# Substitutions in a minibinder against a gamma-butyrobetaine hydroxylase-like domain

Target, a gamma-butyrobetaine hydroxylase-like N-terminal domain-containing protein from Chloroflexota: MEQVILPDAINLEDDAVAILWEDAHRSPFPHRYLRLACPCANCVDEMSGKRTLDPDTVPREVKALDQMAVGKYGVQFLWSDAHYTGIYTYKVLRAACPCIICGEARASAKNSNGGSGSESGGG

Starting design, a 94-residue minibinder: QKRFVFVVKSADDADKVIDKLRRESGVASSSEFIKATRFARKLLLVLLEKHGGAPLRVEVDLNKDGSFIATITDKNGKIDILDTKNGFAHSFNQ

Here is the predicted structure of the unmutated complex.
Amino acid sequence: MEQVILPDAINLEDDAVAILWEDAHRSPFPHRYLRLACPCANCVDEMSGKRTLDPDTVPREVKALDQMAVGKYGVQFLWSDAHYTGIYTYKVLRAACPCIICGEARASAKNSNGGSGSESGGG
Amino acid sequence: QKRFVFVVKSADDADKVIDKLRRESGVASSSEFIKATRFARKLLLVLLEKHGGAPLRVEVDLNKDGSFIATITDKNGKIDILDTKNGFAHSFNQ
């Protein structure tokens, strides 16, 4: 299942970066949640894949100030802590949807697999 | 394609960058161009504030389709690149 579901809208709401997907699903990403998930080379070591961003350097009230599409595959955010270098692919964003249904689906898959690749981020 | 160089020390200077891109773009009314220039303006302002108002050198390569690459160099030699077509943003120190 490698089809990438595309956003119809990306709205910067007070409490969340809200993505409405083309299949009508809605993902309400908390601002700090997404900021801490930034995939850029300053936040993730390219060689090891380990997250290098110190969460204590990110203000609790961090917000996305703007967004811009990257090709047809992702989005770049301008963060209020002056961070802007991350390109979030739509595939990664959809897989990380924080809604209750998606969260329960991830939790169920983790319990039934026990040893899935979700442990690769050990750091 | 067209290339421009600016020194940005203020919000007014950032507006001059955007105004130049608007005047030189054949697609200034496109949704993509409007969003890209809005993002770029906000980025310049955030970088100015981060650096205490120290001047930024901004080189812009404007493509026929309205996409552009902004290369932003601060006083300390840190280089930030915004590519509005491919989305490469890179920040590194000299």
């Amino acid at each position: 299942m490698e089809q990438v579901i595309l956003p119809d809208a990306i709205n910067l709401e007070d409490d969340a970066v809200a993505i409405l997907w083309e299949d009508a699903h809605r993902s309400p990403f908390p601002h700090r949640y997404l900021r801490l998930a930034c995939p850029c080379a300053n936040c993730v070591d390219e060689m090891s894949g380990k997250r290098t961003l110190d969460p204590d350097t990110v203000p609790r009230e961090v917000k996305a100030l703007d967004q811009m599409a990257v090709g047809k595959y992702g989005v770049q955010f301008l963060w209020s802590d002056a961070h802007y270098t991350g390109i979030y692919t739509y595939k990664v964003l959809r897989a990380a949807c924080p809604c209750i249904i998606c969260g329960e689906a991830r939790a169920s898959a983790k319990n039934s697999n026990g040893g899935s690749g979700s442990e690769s981020g050990g750091g | 394609q067209k290339r421009f160089v600016f020194v940005v020390k203020s919000a007014d200077d950032a507006d001059k960058v955007i105004d130049k891109l608007r005047r030189e773009s054949g697609v200034a009314s496109s949704s993509e161009f409007i969003k890209a220039t809005r993002f770029a303006r906000k980025l310049l302002l955030v970088l100015l504030e981060k650096h205490g108002g120290a001047p930024l050198r901004v080189e812009v390569d404007l493509n026929k389709d309205g996409s552009f690459i902004a290369t932003i160099t601060d006083k300390n030699g840190k280089i930030d690149i915004l590519d509005t077509k491919n989305g490469f943003a890179h920040s590194f120190n000299q």

The target site comprises strand residues L65 to M68 and Q76 to W79, with loop residues S80, A82 and Y84. In the starting design, binder helix 2 sets R38 and K42 against target D66, F39 across the strands, L43 against Y84, and V46 and K50 against A82. Binder strand 4 and the residues after it reach target M68, Y84 and nearby positions.

All structures and binding effects described here are model predictions, with no experimental measurement behind them. Each candidate carries one substitution and is compared with the incumbent, the best design up to that point.

## Helix 2 and the target surface beneath it

With F39H, the binder is predicted to bind the target far less readily. Binder F39 lies against target D66, Q67, M68, Q76, F77 and L78, whereas the histidine candidate cannot be placed reliably on the target. A smaller, more polar ring probably suits the nonpolar surface around M68 and L78 poorly.

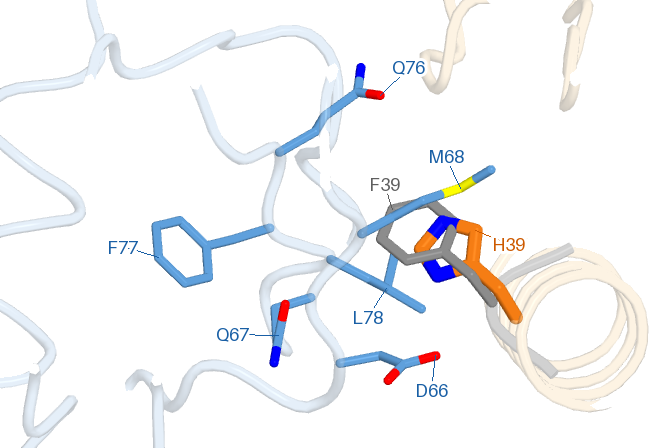
F39H beside target D66, Q67, M68, Q76, F77 and L78, with the old side chain in gray, the new one in orange and target residues in blue. Throughout, dashed lines are the polar contacts of just the one model drawn; the discussion ignores those that don't recur across predictions.

Under R38Y, predicted affinity falls steeply. Binder R38 forms a salt bridge with target D66 and a hydrogen bond to the backbone of Q67; with tyrosine, no dependable complex emerges. Either the loss of these bonds or the arrival of a bulky ring could be responsible.

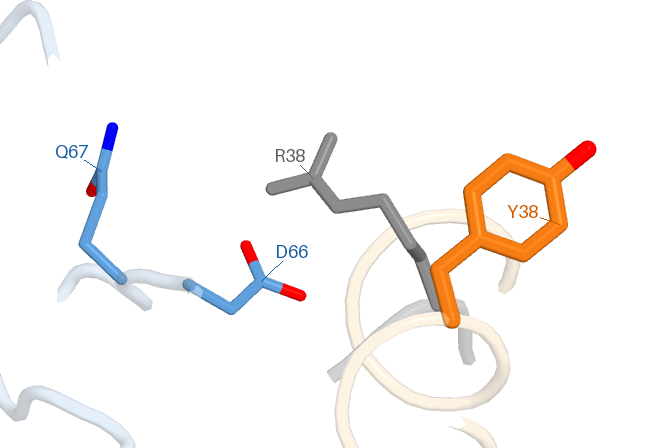
R38Y with target D66 and Q67.

A36K registers as a gain for modelled binding, and this candidate becomes the incumbent. Alanine only grazes target M68, while lysine rests against it, plausibly through its long aliphatic stem. Binder F88 also gains contact with M68 and a backbone hydrogen bond to target Q76, so the benefit may be partly indirect. Meanwhile, binder F39 loses target Q67 and Q76, and binder K50 eases away from target A82.

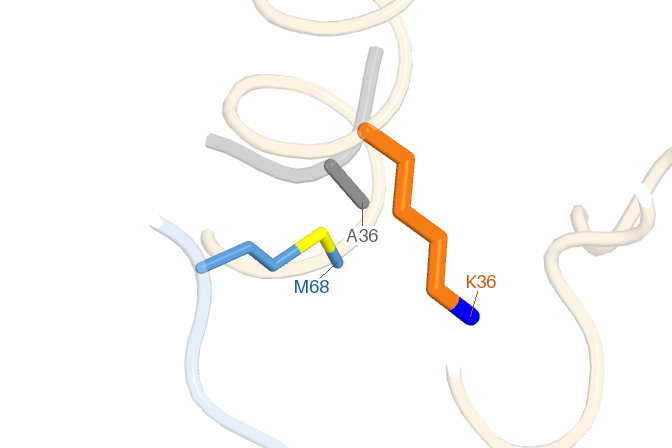
A36K with target M68.

What R38P produces is weaker predicted binding. Proline keeps only a marginal contact with target D66, giving up the salt bridge and the bond to Q67, although binder F39 regains Q67. Proline also lacks the amide hydrogen used in helical bonding and may distort helix 2.

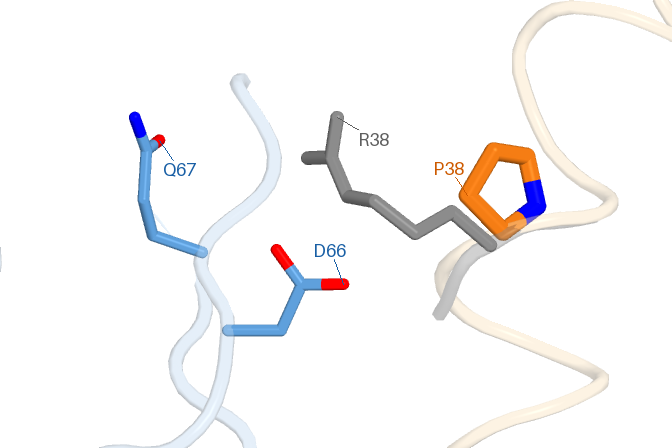
R38P with target D66 and Q67.

Carrying V46H, the binder is expected to engage the target much less readily. Valine sits against target A82, and the histidine candidate has no trustworthy bound arrangement. The space beside this target loop may be too tight for a larger, polar ring.

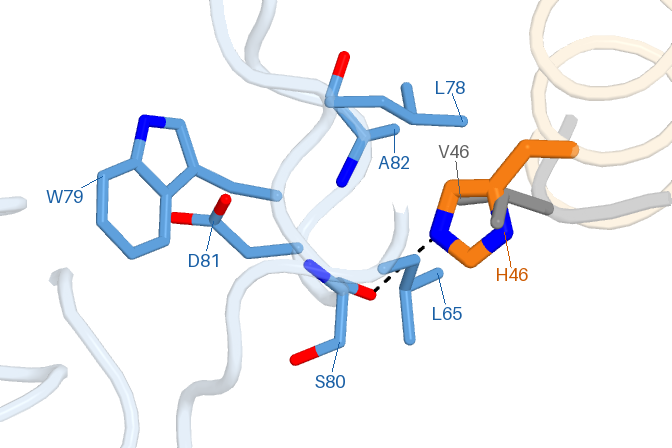
V46H with target L65, L78, W79, S80, D81 and A82.

Under F39A, computed affinity drops sharply. In the incumbent, F39 contacts target D66, F77, L78 and Y84 and makes a backbone hydrogen bond to D66. With alanine, the binder's placement becomes uncertain. Since alanine retains the backbone groups, the missing ring is the likely cause.

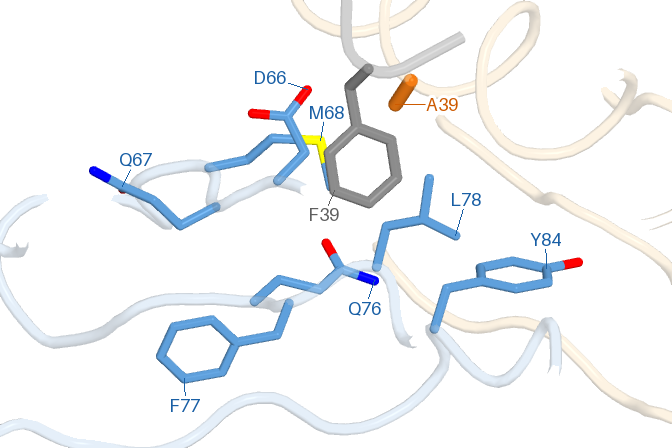
F39A with target D66, Q67, M68, Q76, F77, L78 and Y84.

F39L amounts to a loss for predicted binding. Leucine touches target M68 and L78 but lacks the ring's contacts with D66, F77 and Y84. New hydrogen bonds, from binder K50 to the target D81 backbone and from the binder I81 backbone to target Y84, do not compensate. Hydrophobicity alone appears insufficient without the broad, flat face of phenylalanine.

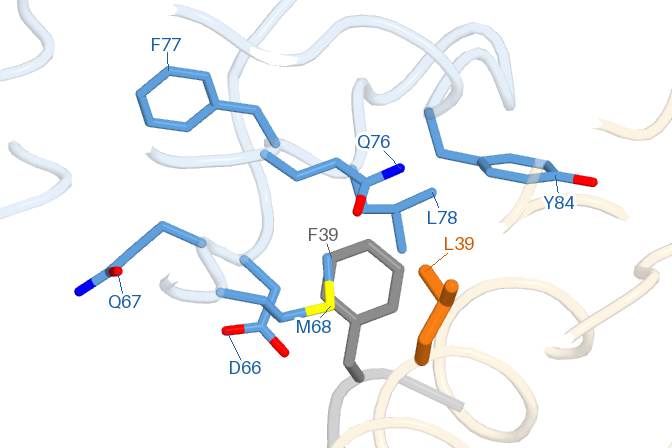
F39L with target D66, Q67, M68, Q76, F77, L78 and Y84.

What F39K yields in the model is far weaker binding. The ring's contacts with target D66, F77, L78 and Y84 give way to an unresolved binding mode. Although acidic D66 is close, lysine would probably have to bury its charge against nonpolar surface.

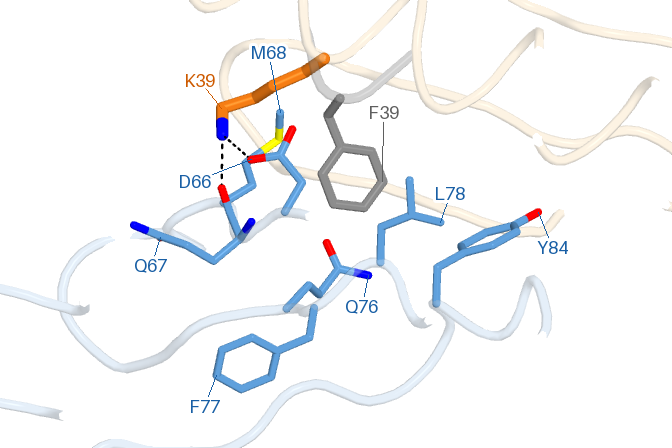
F39K with target D66, Q67, M68, Q76, F77, L78 and Y84.

With R38N, the binder is predicted to bind about as before, and the incumbent stays. Asparagine scarcely reaches target D66, and both the salt bridge and the bond to Q67 disappear. Binder K42 loses its bond to the target L65 backbone, and binder F88 releases target M68 and Q76; in exchange, binder F39 gains target Q67 and Q76, and binder A89 gains target Y84. The R38 salt bridge thus seems dispensable, suggesting that tyrosine and proline suffer more from bulk or backbone effects than from lost charge.

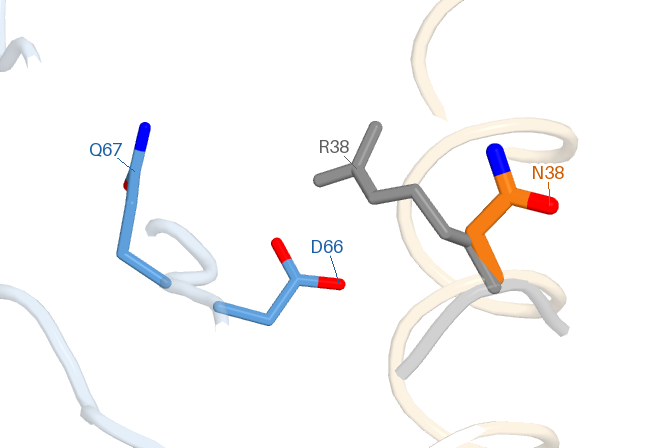
R38N with target D66 and Q67.

## The scaffold, helix 3 and the contact face of helix 2

Under R57Y, modelled affinity hardly moves, and the substitution is not retained. Neither side chain at this position in binder strand 2 makes lasting contact with the target. Binder F39 gains target Q67 and binder F88 loses its backbone bond to target Q76, with no evident net effect.

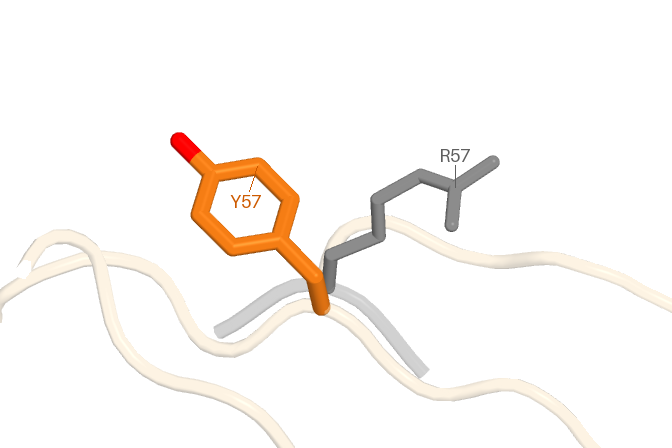
R57Y, with no target residue near enough to draw.

F39E counts as a heavy loss for predicted binding. Where phenylalanine covers target F77 and L78 and adjoins D66 and Y84, glutamate gives no credible docked structure. Repulsion from D66 may contribute, but the similar result with lysine points to a site that disfavors either charge.

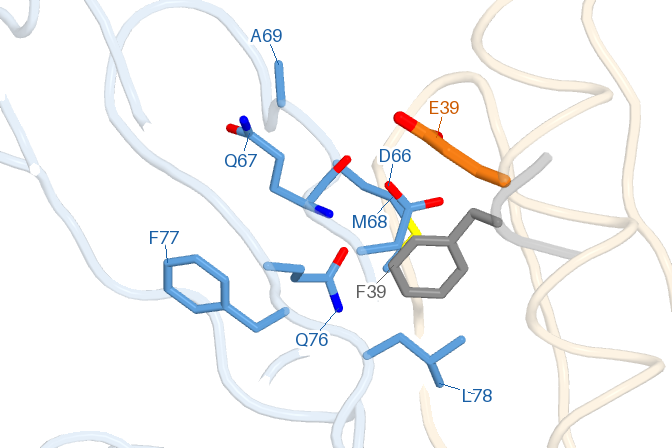
F39E with target D66, Q67, M68, A69, Q76, F77 and L78.

What F88K brings is tighter predicted binding, and it joins A36K in the incumbent. In binder helix 3, F88 contacts target M68 and bonds through its backbone to Q76, whereas lysine merely brushes target I87. Elsewhere, binder L82 settles against M68 and binder F39 recovers target Q67 and Q76. Removing the ring may let these residues seat better, so a residue that touches the target is not necessarily helping.

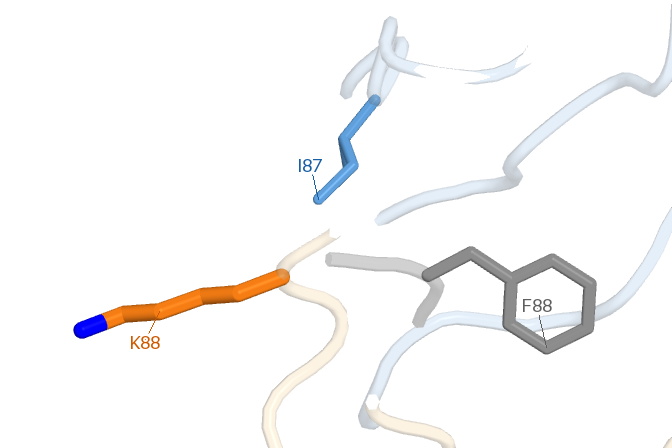
F88K with target I87, the old binder superimposed on the new pose.

Bearing G26P, the binder is expected to bind much as it did, and glycine is kept. This binder loop position has no persistent target contact with either residue, so any stiffening by proline appears to matter little at the interface.

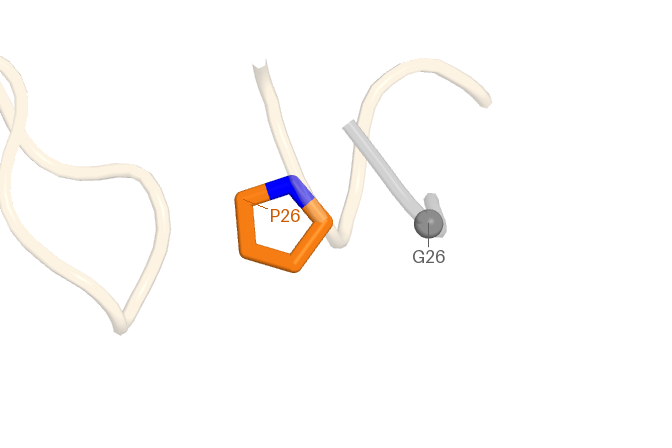
G26P, with no target residue in drawing range.

Under L43W, predicted affinity declines greatly. Leucine contacts target Y84, and tryptophan extends to L78 as well. Binder I81 gains a backbone bond to Y84, binder L82 shifts from target M68 to Y84, and binder A89 meets target T85, while binder F39 loses target Q76. The added contacts do not explain so large a decline; the indole may crowd F39, which also uses L78.

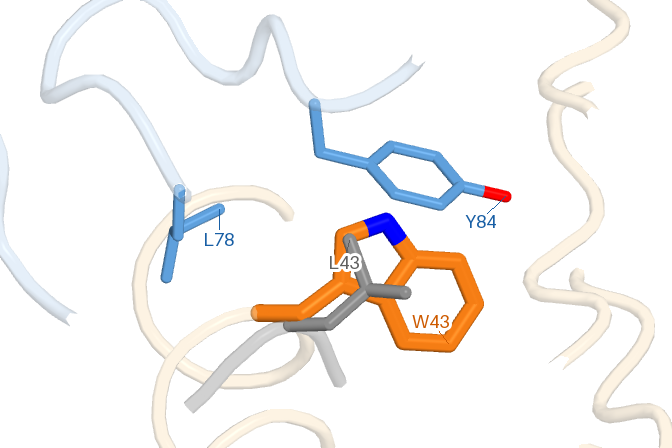
L43W with target L78 and Y84.

## The binder strands and helix 2

D80Y emerges as a gain for computed binding and is carried forward with A36K and F88K. Aspartate in binder strand 4 touches target Y84 and hydrogen-bonds to it. Tyrosine keeps the contact without that bond, and the backbone of binder I81 now bonds to Y84. Contact between the aromatic rings is a plausible source of the benefit, since the I81 bond also occurs in less favored candidates.

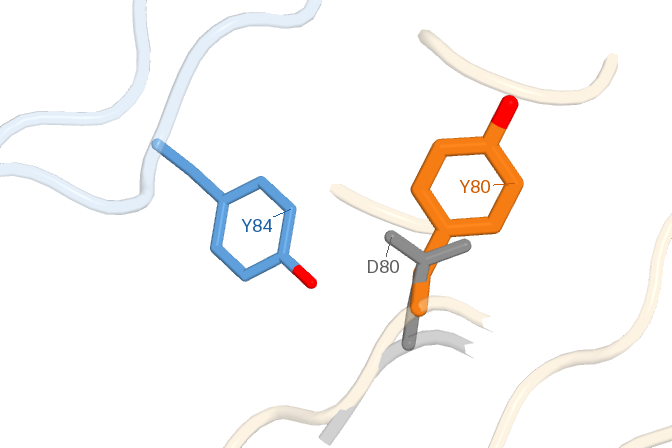
D80Y with target Y84.

With F39L introduced into this newer incumbent, the binder is predicted to bind far less readily. Here F39 spans target D66 to M68 and Q76 to L78, and the leucine candidate finds no reliable position. The penalty exceeds that of the same substitution earlier, suggesting that dependence on the ring varies with the surrounding interface.

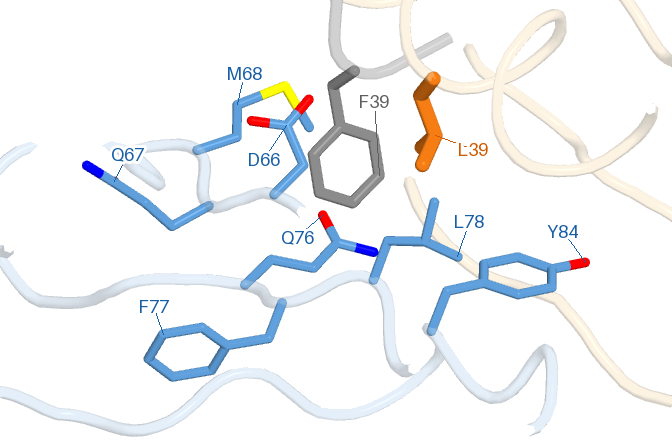
F39L with target D66, Q67, M68, Q76, F77, L78 and Y84.

What K50L gives is essentially unaltered binding in the model, so lysine stays. Leucine turns a glancing contact with target A82 into a fuller one, but extra nonpolar contact at this end of binder helix 2 seems to add little.

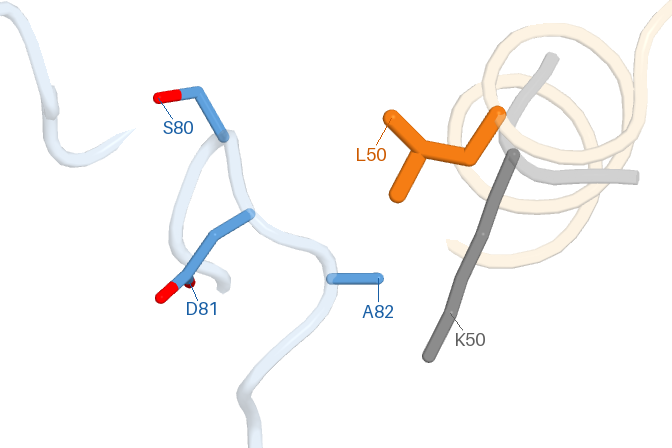
K50L with target S80, D81 and A82.

Under F39Y, expected affinity moves downward. Tyrosine preserves the ring's contacts with target D66 to M68 and Q76 to L78 and adds a hydrogen bond to the F77 backbone. The contacts alone do not account for the loss; stripping water from the hydroxyl may cost more than the new bond returns.

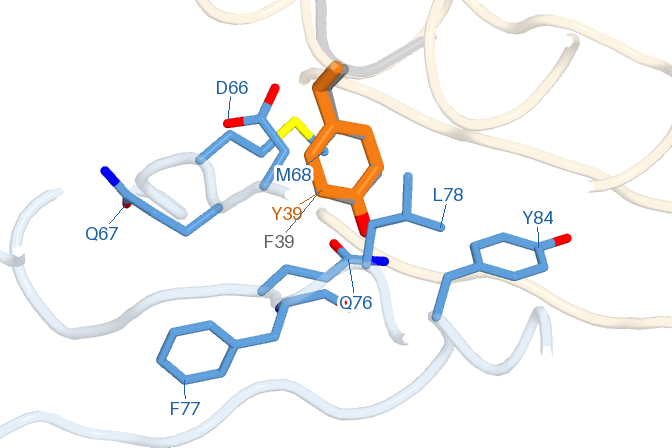
F39Y with target D66, Q67, M68, Q76, F77, L78 and Y84.

T73I is roughly neutral for predicted binding, and the incumbent stands. Neither residue at this position in binder strand 3 engages the target consistently. Both are β-branched and probably serve the strand similarly.

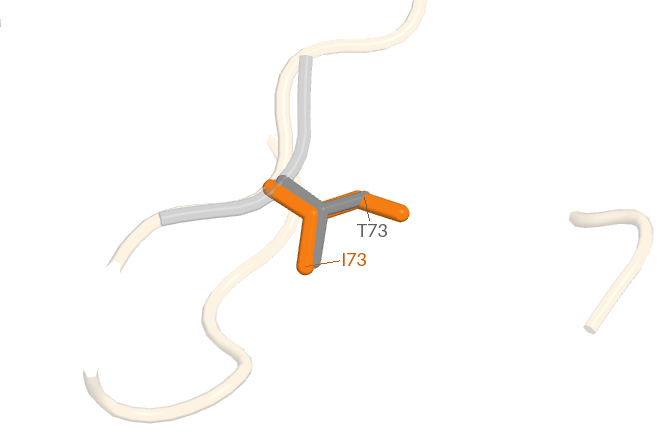
T73I, with no target residue close enough to show.

## The whole interface

The best design combines A36K, F88K and D80Y and is predicted to bind far better than the starting design, with a confidently modelled interface.

Final sequence: QKRFVFVVKSADDADKVIDKLRRESGVASSSEFIKKTRFARKLLLVLLEKHGGAPLRVEVDLNKDGSFIATITDKNGKIYILDTKNGKAHSFNQ

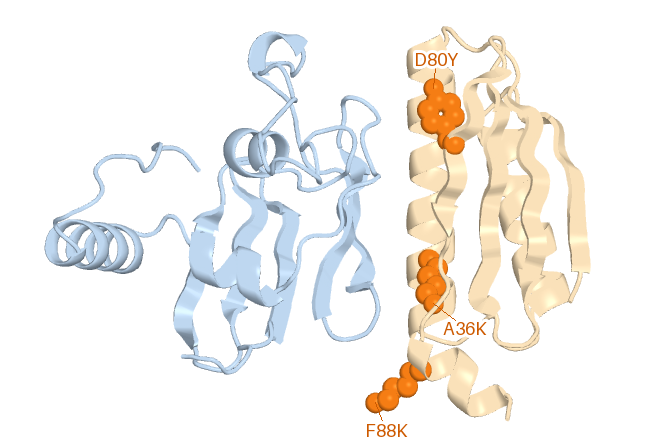
The final complex, with the target in pale blue, the binder in pale orange and side chains that differ from the start as orange spheres.

The predictions favor a binder helix that lays phenylalanine at position 39 across the target strands around M68 and L78. Every replacement tried there, whether small, aliphatic, charged or a more polar ring, lowers predicted binding. Along the same helix, modest nonpolar residues are preferred: L43 against target L78 and Y84, and V46 against target A82. Binder R38 and K42 pair with target D66, although asparagine serves about as well at position 38 and position 42 is not varied.

Around this core, the predictions favor the reach of lysine at binder position 36, which joins binder T84 on target M68. They also favor tyrosine at position 80 against target Y84, supported by binder L82 and the I81 backbone, and lysine over phenylalanine at position 88. The substitutions tried at binder positions 26, 50, 57 and 73 make little predicted difference. The changes to avoid are replacing F39, placing tyrosine or proline at position 38, and introducing bulky rings such as tryptophan at 43 or histidine at 46.